Scientist: A helical tryptophan sits among the aliphatic side chains of this site, on a conserved Actinomycetes protein with a Zn-ribbon-like motif, possibly RNA-binding.

The target is: MGEADLAELLAFIPRWLAVVDAETPRQRAAELNELLTMSSSHPRLTDHADGGWHIHYRDDDLGLAGVVRAVVSVGTALHLTGRGMDRLSRCALAECGRAYGDFTRAGRQRYCSHACANRDAVRRFRARRAERSG

The starting minibinder is: MMKLKFKAPNVSELRRIAKSLESFFKKFGFSNFKIEVDEEKKIITLSFAFDENFSDFMQKFLKKLEEII

Computed backbone of the complex, before any changes:
Amino acid sequence: MGEADLAELLAFIPRWLAVVDAETPRQRAAELNELLTMSSSHPRLTDHADGGWHIHYRDDDLGLAGVVRAVVSVGTALHLTGRGMDRLSRCALAECGRAYGDFTRAGRQRYCSHACANRDAVRRFRARRAERSG
Amino acid sequence: MMKLKFKAPNVSELRRIAKSLESFFKKFGFSNFKIEVDEEKKIITLSFAFDENFSDFMQKFLKKLEEII
């Protein structure tokens, strides 16, 4: 990965995190639209004889950083519009804080993983025991 | 599956970028993707799925970038 690619990706990440950290669905949509605008010069929908609509990018968007931005932006948009605008969040375990997508049926996932959920449960159990001892 | 298509200016760039993408996605554990190269049309087609693998990829990618800063 070249220096220009790294610089472009580092500039992109705060914008993606703004989508993750949005407080309302309206705000998240606004941040996502800004992300989609900055991620490509002029994407186009096209139809091909062998099936389906595709997003096409011109050669001025070509490069590692450009493709990664497109994948992340479009992937996030399709996840949220297809599964729900609230399905992107930060792990509820304070020491983790990782961004994660919710792919569960119920859409009530609070931790990025079962490991973090278990870790938090153990921590709460130990805290209750310490309070009783005190 | 989602498809993104990118047109390259020449076959040399087409091959270079396809190789770079393959290496990058694999490095960060993104495995639910497919890269197809059409040298006649100079098009890279990237197909990927919107699943937990995508989310895991983002977490690893973000962590690596934070380490570089």

How do they meet?

Colleague: The binder's first strand pairs with a target strand, and its two helices lie against the target's helices. Every structure and outcome here is computed, not measured.

Scientist: With that design as the baseline, what does K5N/I17T do?

Colleague: Predicted binding is unchanged, so the baseline stays. On the first strand, Asn5 keeps lysine's backbone hydrogen bonds to target Ile55 and Tyr57, which need no particular side chain. On the first helix, Thr17 still meets target Leu62.

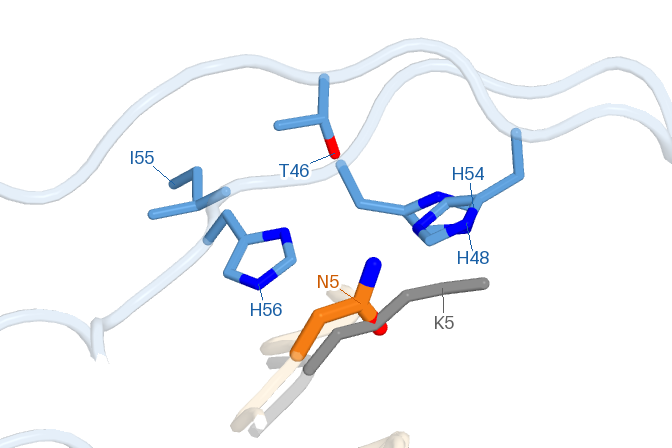
K5N near target His54, Ile55 and His56, with the old side chain gray, the new orange and target residues blue. Throughout, dashed lines are the polar contacts of just the one model drawn; the discussion ignores those that don't recur across predictions.

Scientist: And F30V/L46F/F50E?

Colleague: It underperforms in silico. Binder loop residue Phe50 rests on target Gly75 and hydrogen-bonds through its backbone to Arg83, whereas glutamate only grazes target Phe103. Binder position 46 still meets target Val71 and position 30 remains unengaged, so the lost ring at 50 is my suspect.

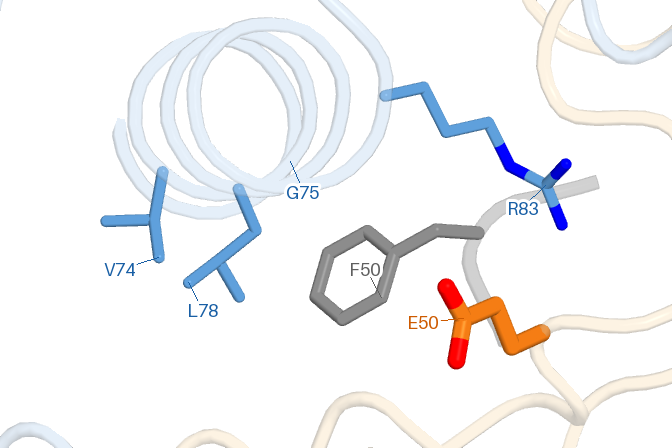
F50E beside target Gly75, Leu78 and Arg83.

Scientist: What about M2R/D51P/F61A?

Colleague: Predicted binding is greatly reduced, and the binder cannot be placed reliably. In the baseline, Met2 covers target Ile55, Val74 and Leu78, and Phe61 covers target Leu9 and Ile13. Disturbing either hydrophobic patch could hurt, as could proline's backbone constraint.

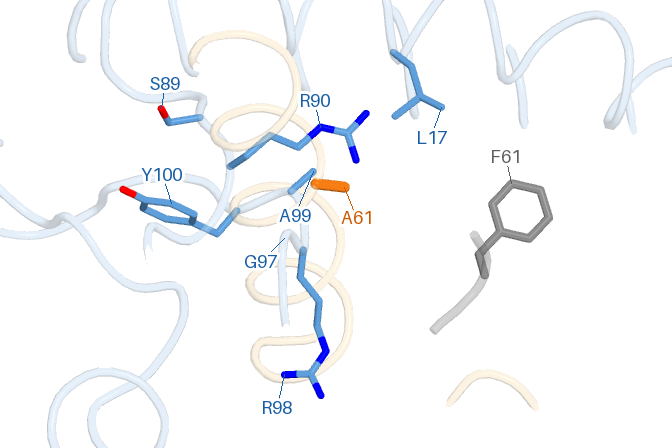
F61A laid onto the earlier pose, with target Leu17, Arg98 and Tyr100.

Scientist: How does L21Y/Q59A fare?

Colleague: It is a poorer predicted binder. Tyr21 keeps target Val67, adds Leu64 and hydrogen-bonds to the target's Leu62 backbone. On the second helix, however, Ala59 loses glutamine's hydrogen bond to the target's Ala99 backbone and most contact with Arg98, which may outweigh those gains.

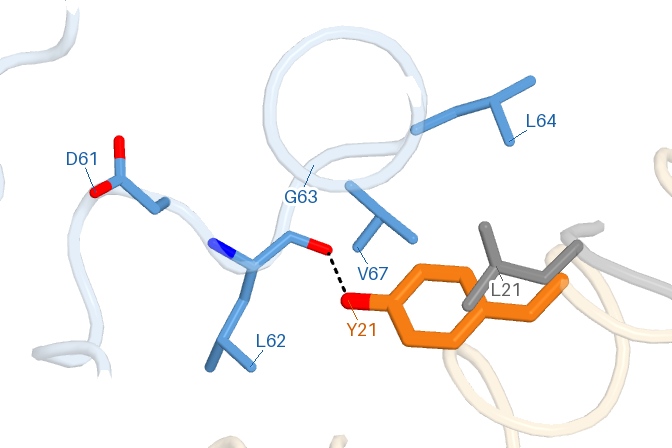
L21Y near target Leu62, Leu64 and Val67.

Scientist: L4R/F50Q/F54I?

Colleague: This mutant underperforms badly in silico, with no dependable docked arrangement. Binder Leu4 normally nestles among target Ile55, Ala70, Val71 and Val74, an unwelcoming place for charge. Two interface rings disappear too, so the blame cannot be assigned.

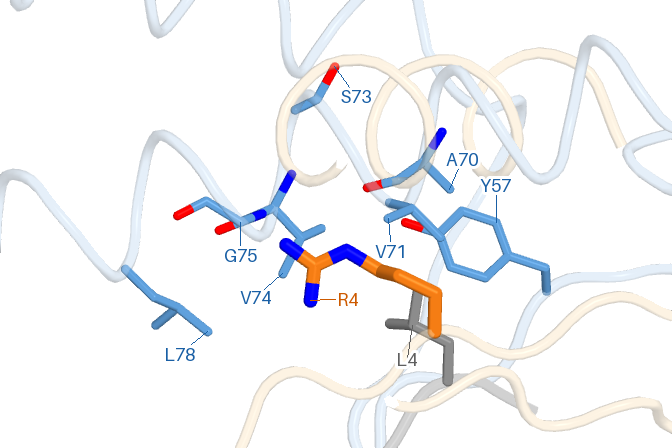
L4R laid onto the earlier pose, among target Ala70, Val71 and Val74.

Scientist: What happens with L21M/F54L?

Colleague: Predicted binding is reduced. Met21 retains contact with target Val67. On the second helix, Phe54 presses against target Val71 and Val72, while leucine merely brushes Val71 and Gly75, suggesting that hydrophobicity without the ring's size is insufficient.

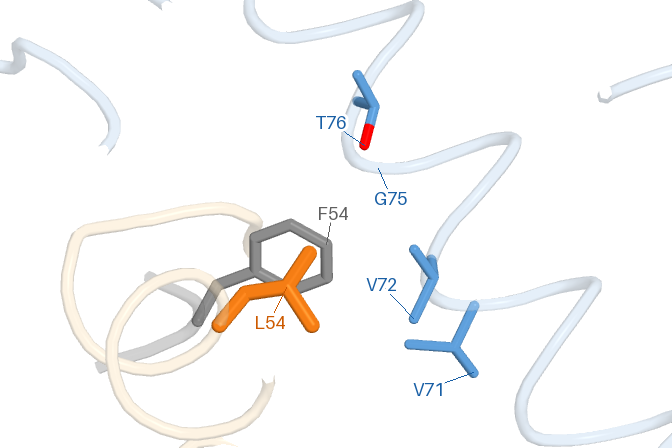
F54L beside target Val71, Val72 and Gly75.

Scientist: And F30N/F54A?

Colleague: It is a far poorer predicted binder, and its placement is uncertain. Alanine probably leaves those target valines uncovered. Binder Phe30 has no lasting target contact, though replacing it could disturb the fold.

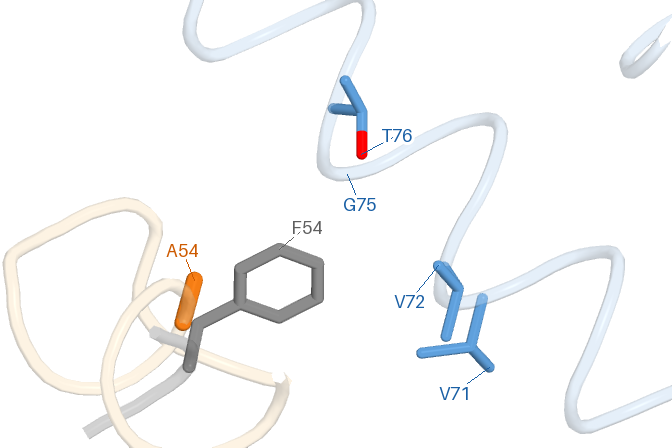
F54A with target Val71 and Val72.

Scientist: What does E13S/I69Q give?

Colleague: Predicted binding is improved, making this the baseline. The binder's last residue, previously unengaged, now lies against target Leu10. Position 13, on the first helix, stays off the target. The added contact may help, but neither mutation is tested alone.

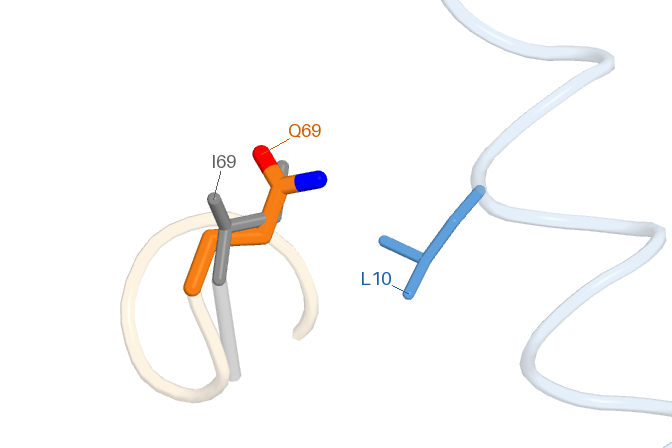
I69Q beside target Leu10.

Scientist: F48L/L62I?

Colleague: It performs about equally in silico and is not kept. On the third strand, Leu48 holds target Val71 but loses Gly75. On the second helix, Ile62 meets target Ile13 and Trp16, just as leucine does.

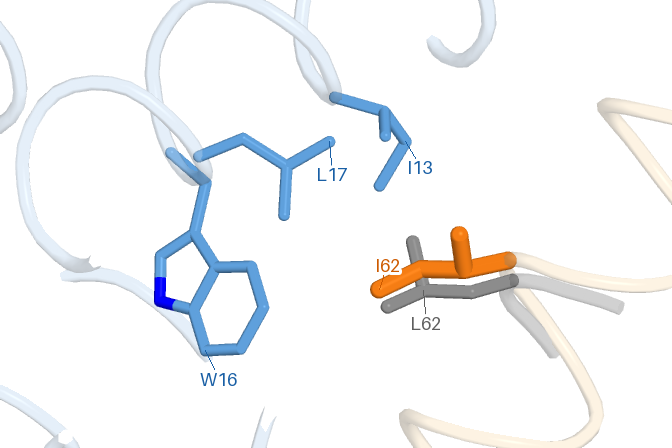
L62I near target Ile13, Trp16 and Leu17.

Scientist: How about L21I/L62F?

Colleague: That pair underperforms in silico. Ile21 keeps target Val67 but loses Leu64, and Phe62 keeps target Trp16 but loses Ile13. Binder Phe54 also leaves target Val72. Both replacements are hydrophobic, so shape is the likely problem.

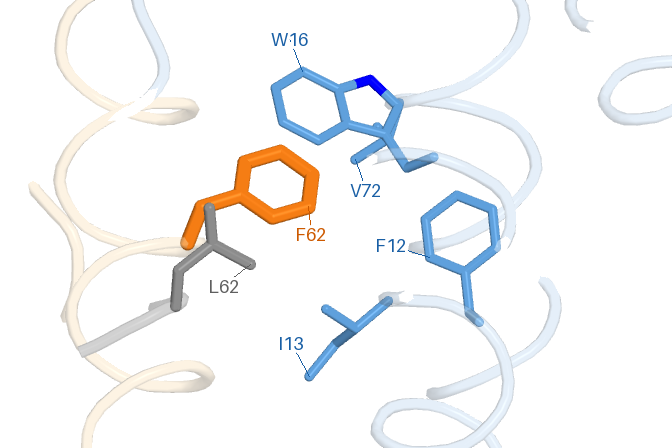
L62F among target Ile13, Trp16 and Val72.

Scientist: And S20I/F24I, on the first helix?

Colleague: Predicted binding is reduced. Ile20 meets target Leu64 more fully than serine does, but Ile24 only skims it, whereas Phe24 spans target Leu64 and Val68. The ring's reach seems hard to replace.

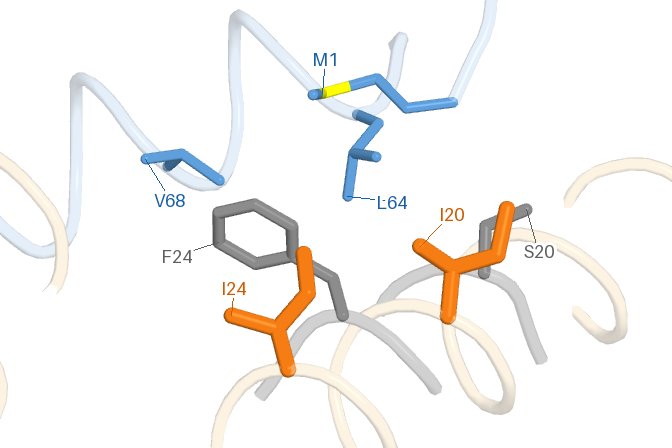
S20I/F24I near target Leu64 and Val68.

Scientist: What comes of S20E/S55M/E66Q?

Colleague: It outperforms the baseline in silico and replaces it. On the second helix, Ser55 hydrogen-bonds to the target's Gly101 backbone and touches Phe103. Methionine trades that bond for contacts with target Trp16, Leu88 and Tyr100, keeping Phe103. A long, flexible, nonpolar chain suits this pocket and plausibly explains the gain, since Gln66 makes no lasting contact and Glu20 sits near the similarly charged target Asp5.

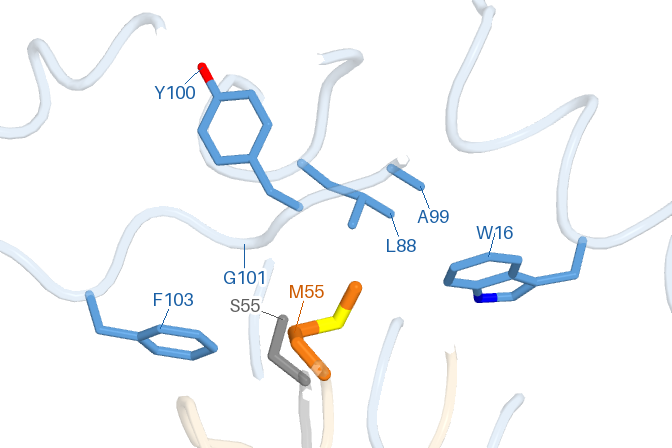
S55M among target Trp16, Leu88, Tyr100 and Phe103.

Scientist: F61Y/Q69A?

Colleague: This is a poorer predicted binder. Tyr61 keeps target Leu9 and Ile13 and adds a hydrogen bond to Leu9's backbone, while Ala69 still meets target Leu10. The contacts don't explain the decline.

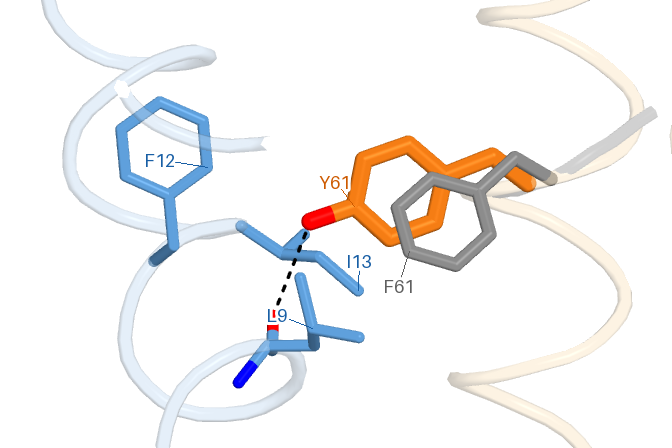
F61Y beside target Leu9, Phe12 and Ile13.

Scientist: What about F25H/D51W?

Colleague: Predicted binding is sharply reduced, and the binder shifts. His25, on the first helix, loses a faint contact with target Val71. Loop position 51 goes from grazing target Phe103 to grazing Leu78, His79 and Arg83. Binder Phe24 comes off target Leu64 and Val68, so the damage may be indirect.

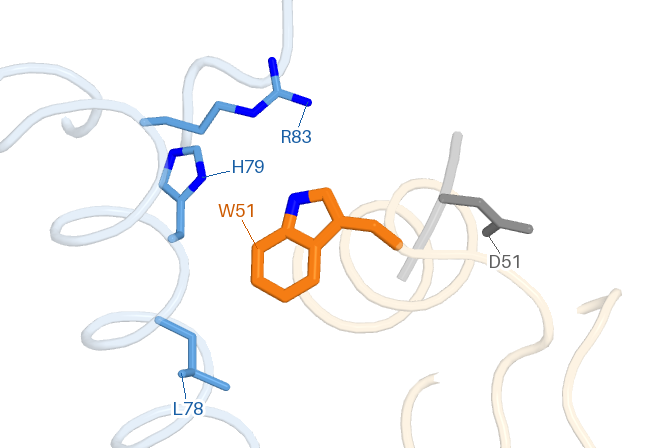
D51W near target Leu78, His79 and Arg83, with the old binder laid onto the new pose.

Scientist: And E20Q/F50W?

Colleague: It underperforms in silico. Gln20 removes the like-charge pairing with target Asp5, and Trp50 keeps phenylalanine's contacts, including target Gly75, Thr76, His79 and Phe103. However, binder Met55 loses target Trp16, so perhaps the larger ring unsettles nearby packing.

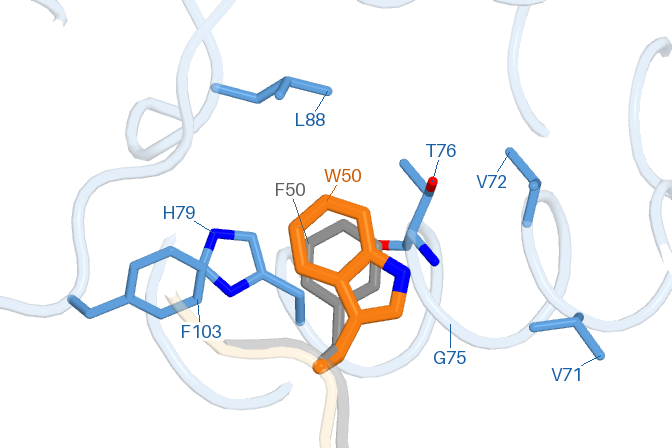
F50W among target Gly75, Thr76, His79 and Phe103.

Scientist: How does K7R/Q59M compare?

Colleague: Predicted binding is reduced. Arg7 has only glancing contacts in place of lysine's backbone hydrogen bond with target Tyr57. Met59 touches target Trp16 and Ala99 but cannot donate glutamine's hydrogen bond. Either missing bond could matter.

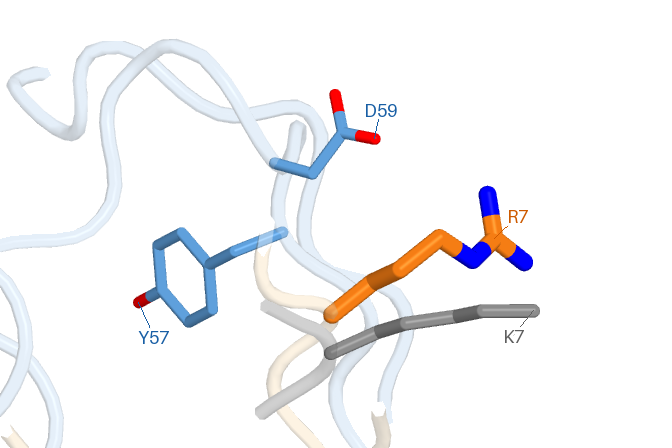
K7R near target Tyr57 and Asp59.

Scientist: Q59N/L62I?

Colleague: It is a better predicted binder and becomes the baseline. The shorter Asn59 preserves the bond to target Ala99, and binder Asp56 gains a salt bridge with target Arg98. Ile62 reaches target Ile13, Trp16 and Leu17, where leucine by now meets only Ile13. Since F48L/L62I is neutral, the gain may depend on Asn59 or the changed surroundings.

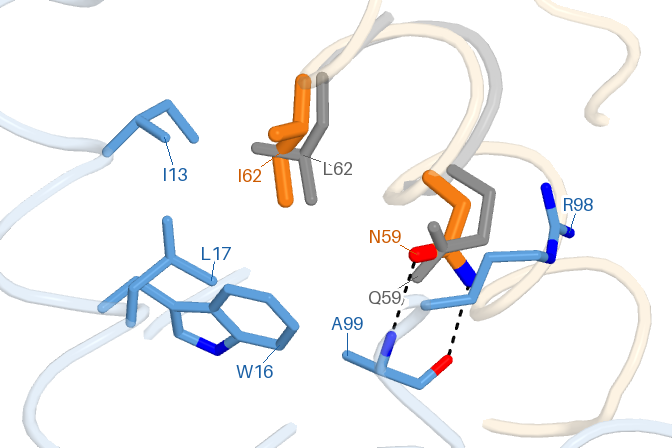
Q59N/L62I with target Ile13, Trp16, Leu17, Arg98 and Ala99.

Scientist: What does L4Q/M55G do?

Colleague: The mutant underperforms in silico. Polar Gln4 keeps target Val71 and Val74 but loses Ile55 and Ala70. Gly55 vacates methionine's pocket, scarcely reaching target Phe103. Both losses of nonpolar packing may contribute.

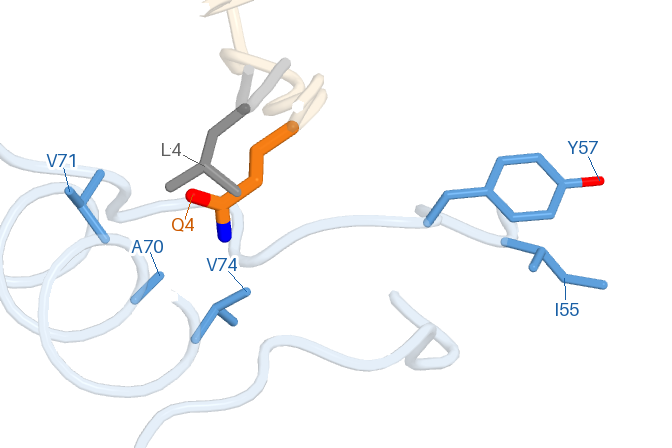
L4Q among target Ile55, Ala70, Val71 and Val74.

Scientist: And M2V/I62V?

Colleague: Predicted binding is essentially unchanged, so the baseline stands. Val2 keeps target Leu78 while losing Gly75, and Val62 retains all three of isoleucine's partners. Smaller hydrophobic residues appear tolerable at both positions.

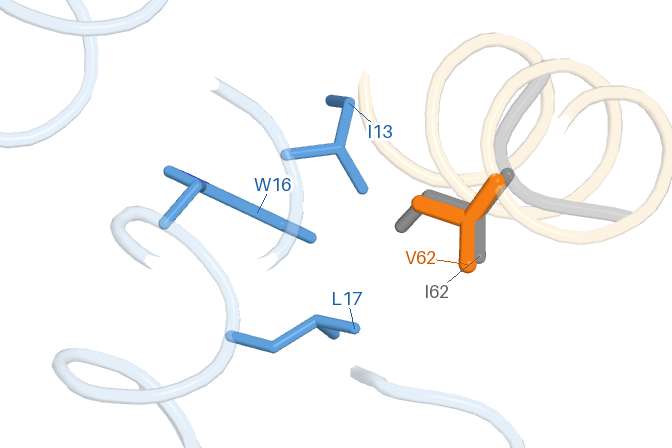
I62V beside target Ile13, Trp16 and Leu17.

Scientist: Which design is best overall?

Colleague: The one carrying E13S/S20E/S55M/Q59N/L62I/E66Q/I69Q, a far better predicted binder than the start, with a confidently modelled interface.

Its sequence is: MMKLKFKAPNVSSLRRIAKELESFFKKFGFSNFKIEVDEEKKIITLSFAFDENFMDFMNKFIKKLQEIQ

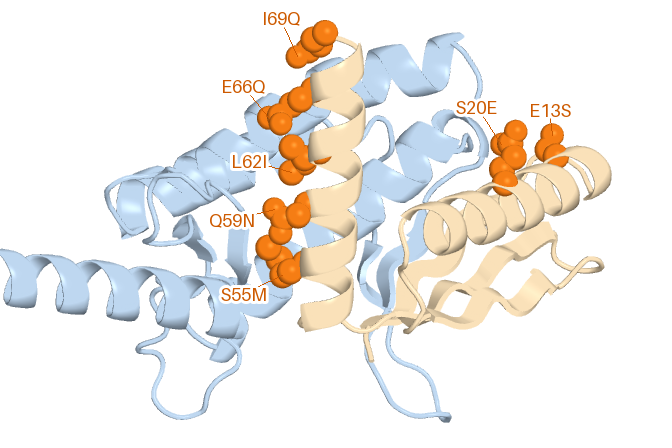
The final complex, with the target pale blue, the binder pale orange and side chains that differ from the start as orange spheres.

Scientist: So what does this target want?

Colleague: The predictions favor backbone pairing with target Ile55 and Tyr57, flanked by closely fitted hydrophobic side chains. On the binder, that means leucine at 4 and 21, and phenylalanine at 24, 50 and 54, along the target helix running from Leu64 to His79. Around target Trp16, they favor methionine at binder position 55 and isoleucine or valine at 62, with Phe61 covering target Leu9 and Ile13. At 59, they favor an amide that can bond to the target's Ala99 backbone.

Because the mutations come in groups, each preference is an inference. Still, the predictions argue against putting polar groups on the hydrophobic patches, shrinking Phe54, emptying the Met55 pocket, or assuming that a larger ring fits better.